Biochemist: The site on this Variovorax PAAR domain-containing protein mixes greasy side chains with lysines and glycines, so a nanobody faces oil, charge and bare backbone together. These are the sequences, numbered sequentially rather than by an antibody scheme.

Target: MHDLPPAERESQLSSGGSGLPVIRVGDKTTHGGFVIEGIDDFKIDGVPVSGVGHKVVCPRCFGVHQIAEGSARTVVHGIPIATESMKTTCGALLIASQKRFCLDPSTILTSRTGQAA

Starting nanobody: QVQLVESGGGLVQPGGRLRLSCAASGFTSKIDVMQWYRQSPGTERELVAAIMMSLGTTDYGDSVKGRFTISRDNAKTTVYLEMNSLKPEDTATYYCSAYSGERQYWGRGTQVTVSS

Structural biologist: All the structures and binding effects here are computed, not measured, and may be mistaken. Each step is compared with the parent, the best design so far.

Biochemist: The first step is D32L, in the binder's CDR1. What does it do?

Structural biologist: Asp32 forms a salt bridge with the target's Lys55. Replacing it is predicted to be harmless but no help, so the parent stays. Leu32 rests against the target's Ile36, perhaps an even trade of charge pairing for hydrophobic contact.

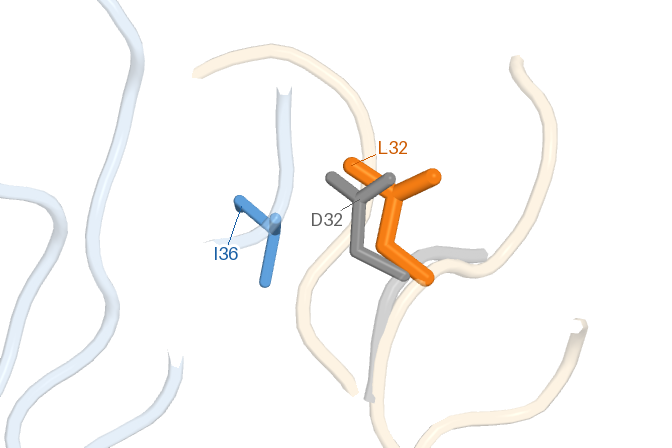
D32L near Ile36, with the old side chain gray, the new one orange and target residues blue. The close-ups each come from a single predicted structure, whose polar contacts are dashed; some don't hold up in repeat predictions, and the text doesn't count them.

Biochemist: And A50V, in CDR2?

Structural biologist: Ala50 lies against the target's Phe34. The edit comes out level in the prediction and is not kept. Valine meets the same ring, apparently gaining nothing from its extra carbons.

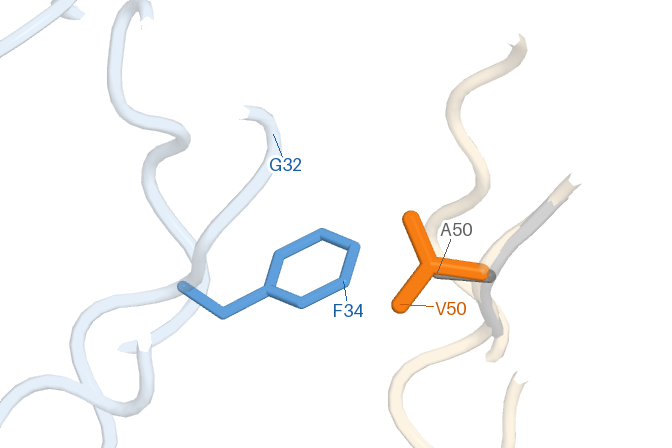
A50V beside the target's Gly32 and Phe34.

Biochemist: Y99F removes a hydroxyl in CDR3. What follows?

Structural biologist: Tyr99 contacts the target's Val57, Gly63 and Val64 and hydrogen-bonds to the Gly63 backbone. Phenylalanine ranks about the same, leaving the parent in place. The packing survives without that bond, which may be dispensable or offset by new backbone hydrogen bonds elsewhere.

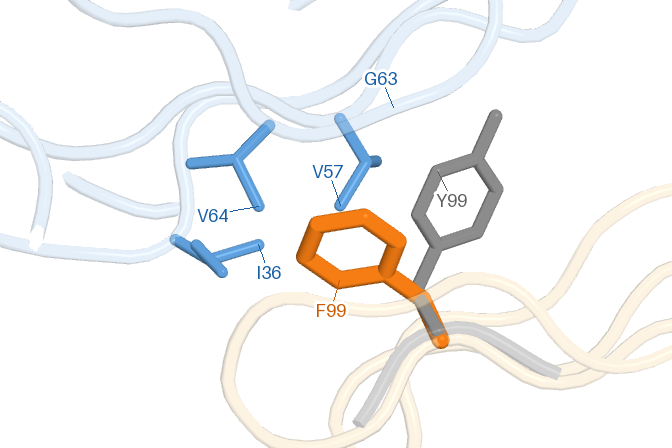
Y99F with the target's Ile36, Val57, Gly63 and Val64.

Biochemist: What about G101K, in the same loop?

Structural biologist: Gly101 has no lasting contact with the target. The edit is computed to be neutral and is dropped. Lysine finds no steady partner either, probably leaving its charge in water.

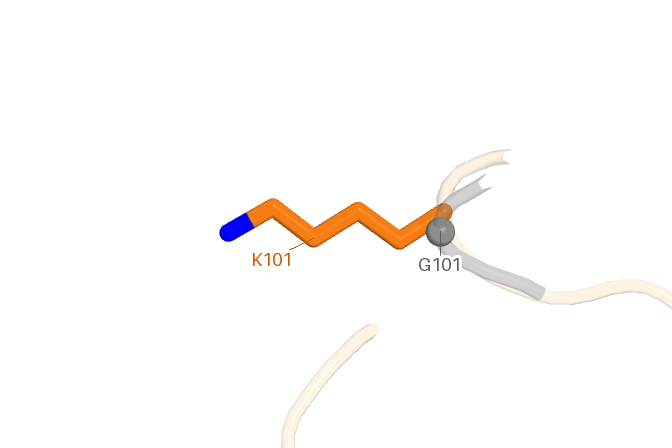
G101K, with no target residue near enough to draw.

Biochemist: How does Y99V fare?

Structural biologist: It removes the tyrosine that spans the target's Val57, Gly63 and Val64. It comes out ahead in the prediction and becomes the parent. Val99 sits against Val57, and the backbone of the binder's Gly101 gains a hydrogen bond to the target's Lys55. A compact side chain may let CDR3 settle more comfortably.

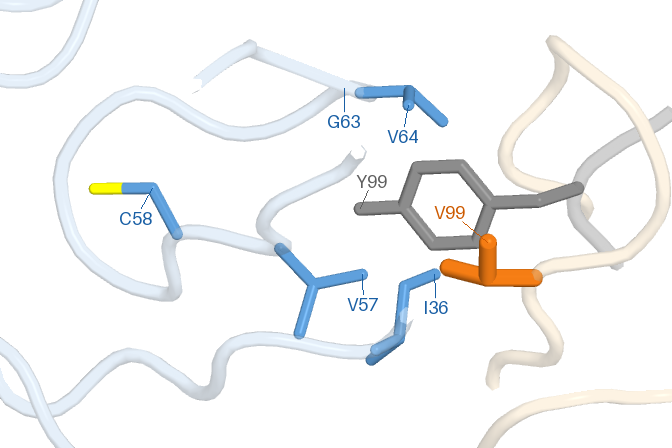
Y99V with the target's Ile36, Val57, Cys58, Gly63 and Val64.

Biochemist: And M52L, in CDR2?

Structural biologist: In this parent, Met52 touches the target's Val25 and Ile36. The edit is predicted to be helpful and is carried forward with Val99. Leu52 lies against Phe34 and Ile36. Being branched and less flexible, leucine may fit this hydrophobic patch with less loss of freedom.

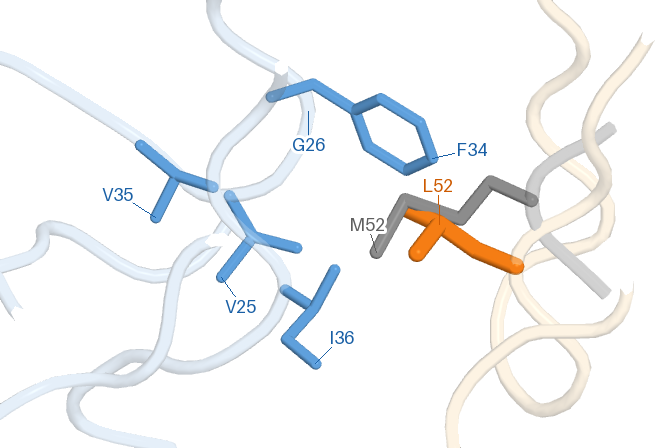
M52L facing the target's Val25, Gly26, Phe34, Val35 and Ile36.

Biochemist: What happens with L52F?

Structural biologist: Leu52 has those contacts with the target's Phe34 and Ile36. Phenylalanine ranks far worse, so leucine stays. The ring keeps them and adds Val25 and Gly26, so contacts alone don't explain the drop. Its rigid bulk may fit poorly.

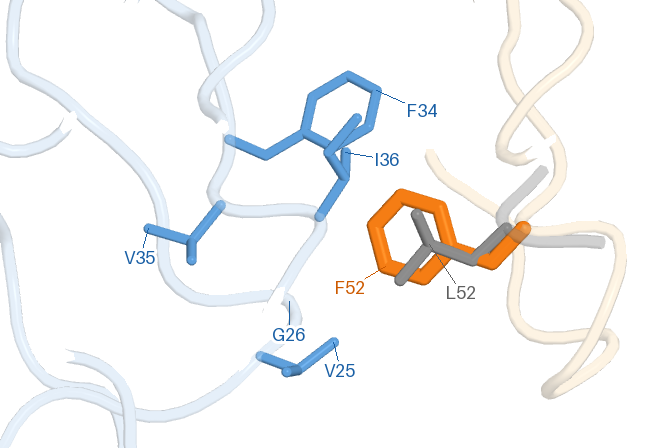
L52F against the target's Val25, Gly26, Phe34, Val35 and Ile36.

Biochemist: And Q104W, in CDR3?

Structural biologist: Gln104 rests on the target's Gly63 and hydrogen-bonds to its backbone. The edit is computed to be strongly unfavorable and is discarded. Trp104 spreads over Val57, Cys58, Pro59, Phe62 and Gly63, but loses the hydrogen bond. The binder's Asp32 and Gly101 also let go of Lys55. Broader coverage seems a poor substitute for those polar links.

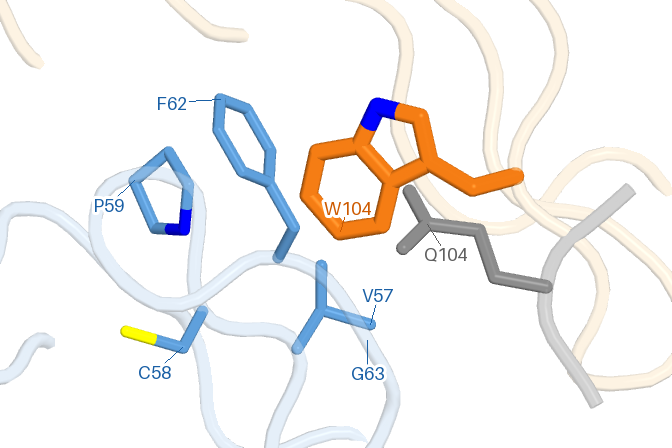
Q104W with the target's Val57, Cys58, Pro59, Phe62 and Gly63.

Biochemist: L52V shortens the side chain. What is the effect?

Structural biologist: The parent's leucine touches the target's Phe34 and Ile36. Valine comes out behind in the prediction and is not kept. It meets Val25 and Ile36 but misses Phe34, and the binder's Asp32 ends up near the like-charged Glu37 of the target. Since phenylalanine also loses, size and shape seem to matter more than greasiness alone.

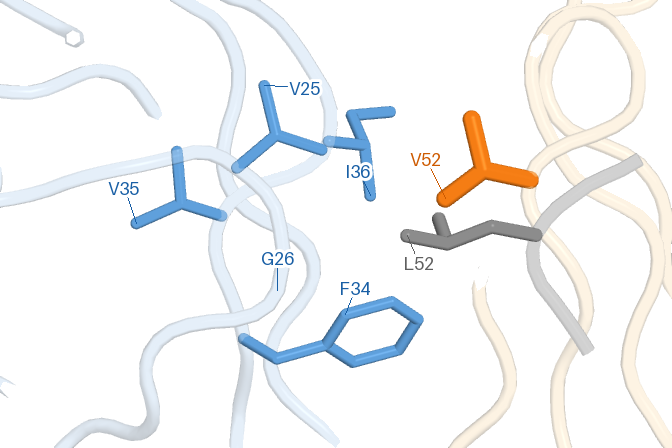
L52V near the target's Val25, Gly26, Phe34, Val35 and Ile36.

Biochemist: Q104N keeps the amide. How does it rank?

Structural biologist: Glutamine's amide is what bonds to the target's Gly63 backbone. Asparagine ranks much worse, and the parent stands. Asn104 only grazes Gly63 and Val64, and the binder's Leu52 and Val99 lose some packing. With one methylene fewer, the amide probably cannot reach its partner.

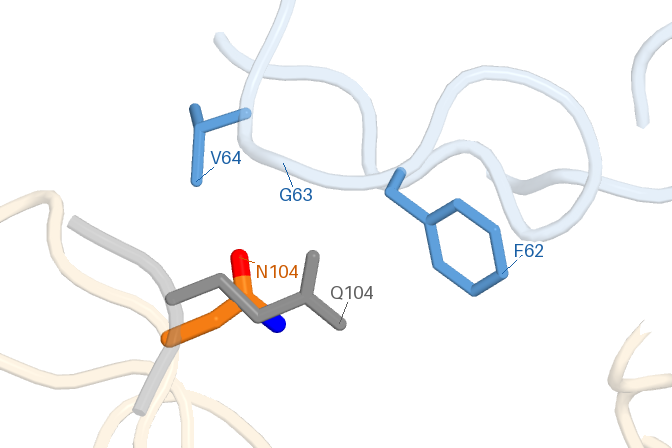
Q104N beside the target's Phe62, Gly63 and Val64.

Biochemist: What does V99M do?

Structural biologist: In the current parent, Val99 contacts the target's Ile36, Val57 and Val64. The edit is predicted to be very harmful and is dropped. Met99 keeps Val57 and Val64 but loses Ile36, a small change for such a fall. Valine also beats tyrosine, so a short, beta-branched residue may shape this loop best.

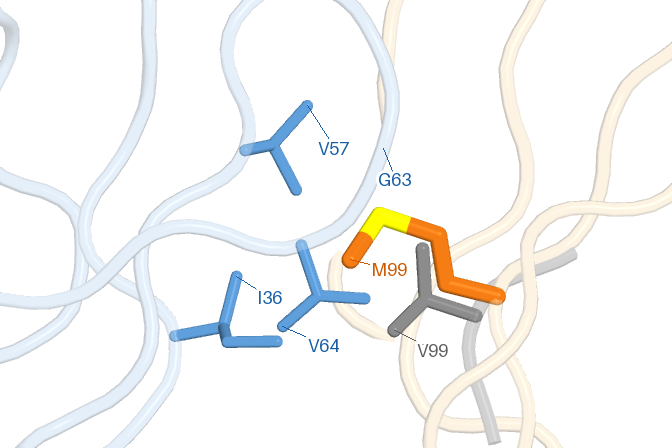
V99M among the target's Ile36, Val57, Gly63 and Val64.

Biochemist: And Q104L?

Structural biologist: Gln104 both touches and hydrogen-bonds to the target's Gly63. Leucine comes out far behind in the prediction, so glutamine remains. Leu104 still lies on Gly63, but its side chain cannot hydrogen-bond, and the binder's Gly101 loses its bond to Lys55. The missing polar tip is the likely cause.

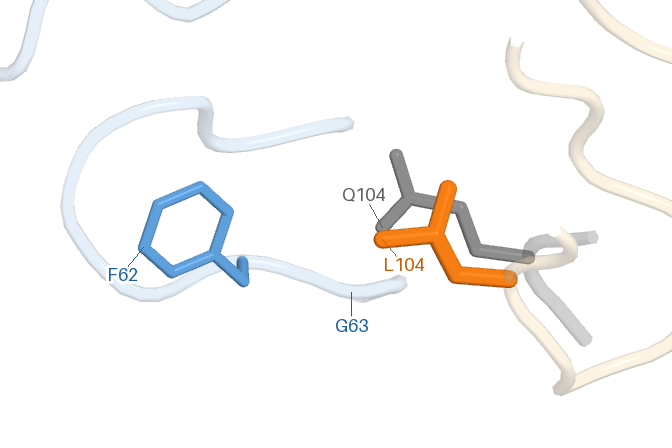
Q104L next to the target's Phe62 and Gly63.

Biochemist: E102I removes a charge from CDR3. What then?

Structural biologist: In this parent, Glu102 only brushes the target's Lys55, Val64 and Gln66. The edit is computed to be neutral and is left aside. Ile102 is just as loosely engaged, near Val64 and Ala116, which suggests the position contributes little here.

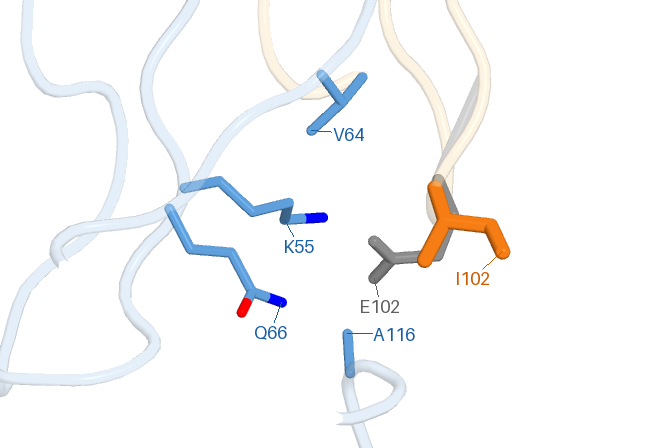
E102I with the target's Lys55, Val64, Gln66 and Ala116.

Biochemist: How about Q35I, by CDR1?

Structural biologist: Gln35 makes only glancing contact with the target's Phe34 and Val57. Isoleucine ranks better, and this design becomes the parent. Ile35 packs against Pro59, the binder's Tyr37 bonds to that proline's backbone, and Val33 moves onto the target's Val57. Asp32 loses its salt bridge, and Val33 and Leu52 leave Ile36. A nonpolar residue seems to suit these hydrophobic surroundings enough to outweigh the losses.

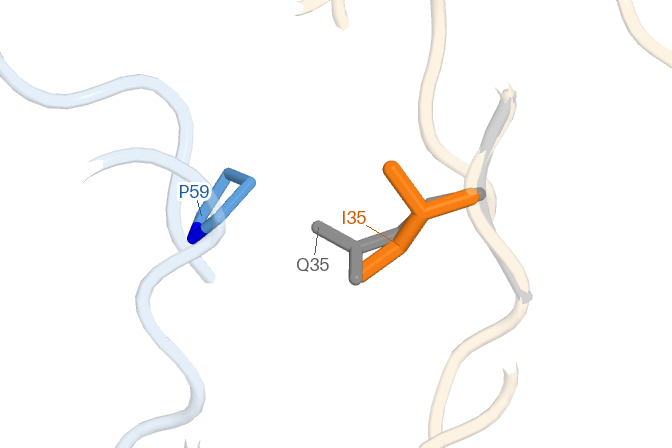
Q35I beside the target's Pro59.

Biochemist: And I35E at that position?

Structural biologist: Ile35 sits on the target's Pro59. Glutamate is computed to be unfavorable, so isoleucine stays. Glu35 skims Phe34 and Val57 as glutamine did, and Tyr37 loses its bond, though the Asp32 salt bridge returns. A charge is probably costly among these oily neighbors.

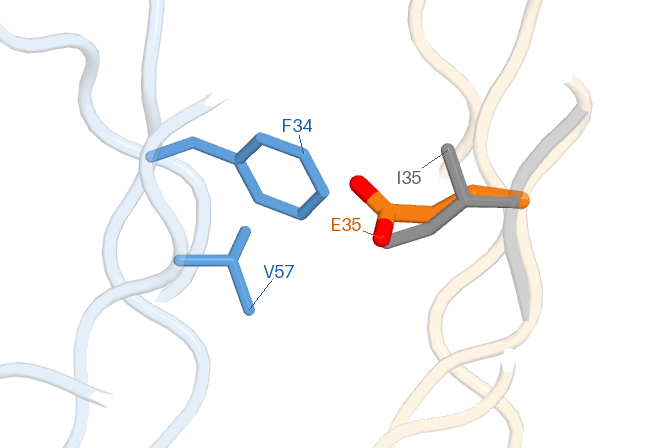
I35E near the target's Phe34 and Val57.

Biochemist: What comes of V33L, in CDR1?

Structural biologist: Val33 lies against the target's Phe34 and Val57. Leucine is predicted to be very harmful and is not adopted. It touches the same residues, but the binder's Leu52, Asp59 and Glu102 lose packing on Gly26, Gly32 and Lys55, respectively. The longer side chain may prop the surfaces apart.

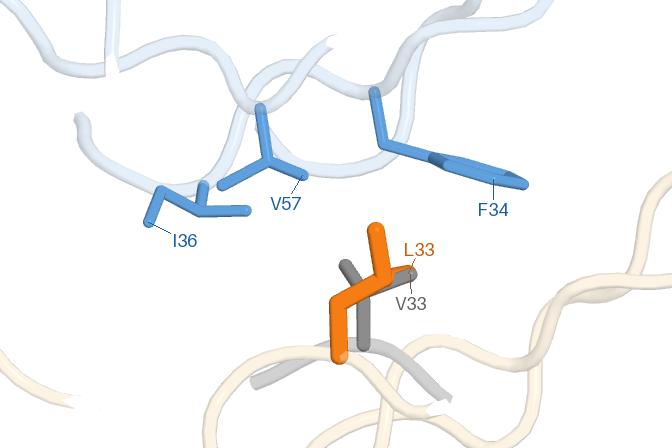
V33L with the target's Phe34, Ile36 and Val57.

Biochemist: And Q104V?

Structural biologist: Gln104 now rests on the target's Phe62 and still bonds to the Gly63 backbone. Valine comes out behind in the prediction, leaving the parent unchanged. Val104 touches Gly63 without a hydrogen bond. Every replacement here loses that bond and ranks worse, which points to it as the reason.

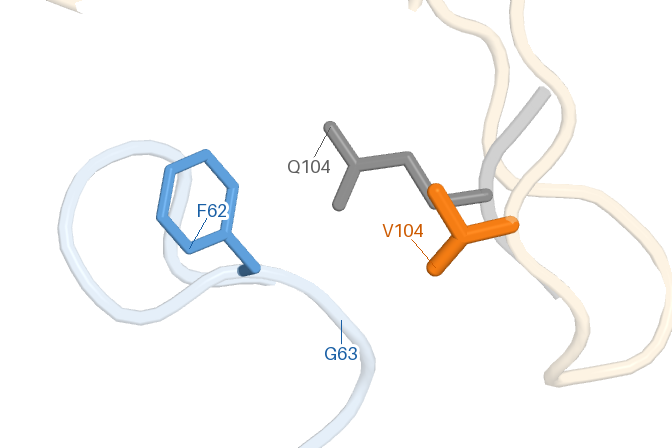
Q104V beside the target's Phe62 and Gly63.

Biochemist: Which design is best overall?

Structural biologist: The one carrying Q35I/M52L/Y99V. It ranks far better than the start, with a confidently predicted interface.

Final nanobody: QVQLVESGGGLVQPGGRLRLSCAASGFTSKIDVMIWYRQSPGTERELVAAILMSLGTTDYGDSVKGRFTISRDNAKTTVYLEMNSLKPEDTATYYCSAVSGERQYWGRGTQVTVSS

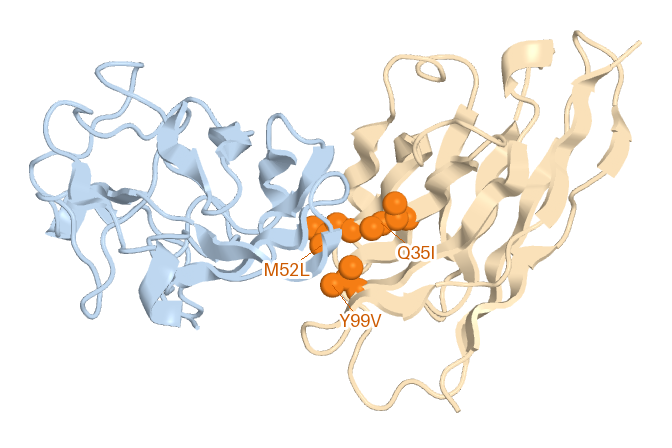
The whole final complex, with the target pale blue, the binder pale orange and side chains that differ from the start as orange spheres.

Biochemist: So what does this target want from a binder?

Structural biologist: The predictions favor closely fitted aliphatic side chains over its hydrophobic strands and loops: valine at binder positions 33 and 99 against the target's Val57, leucine at 52 on Phe34, and isoleucine at 35 on Pro59. They also favor glutamine at 104, long and polar enough to bond to the Gly63 backbone.

Around these, the binder's Tyr37 and Trp106 cover the target's Phe62, and its Asp59 pairs with Lys28, though no edit tests them. Binder positions 32, 50, 101 and 102 tolerate the replacements tried, and the Asp32 salt bridge to Lys55 looks expendable.

The predictions argue against longer side chains at 33 and 99, a ring or a shorter branch at 52, a polar or acidic residue at 35, and anything at 104 that gives up the backbone hydrogen bond, however much extra surface it covers.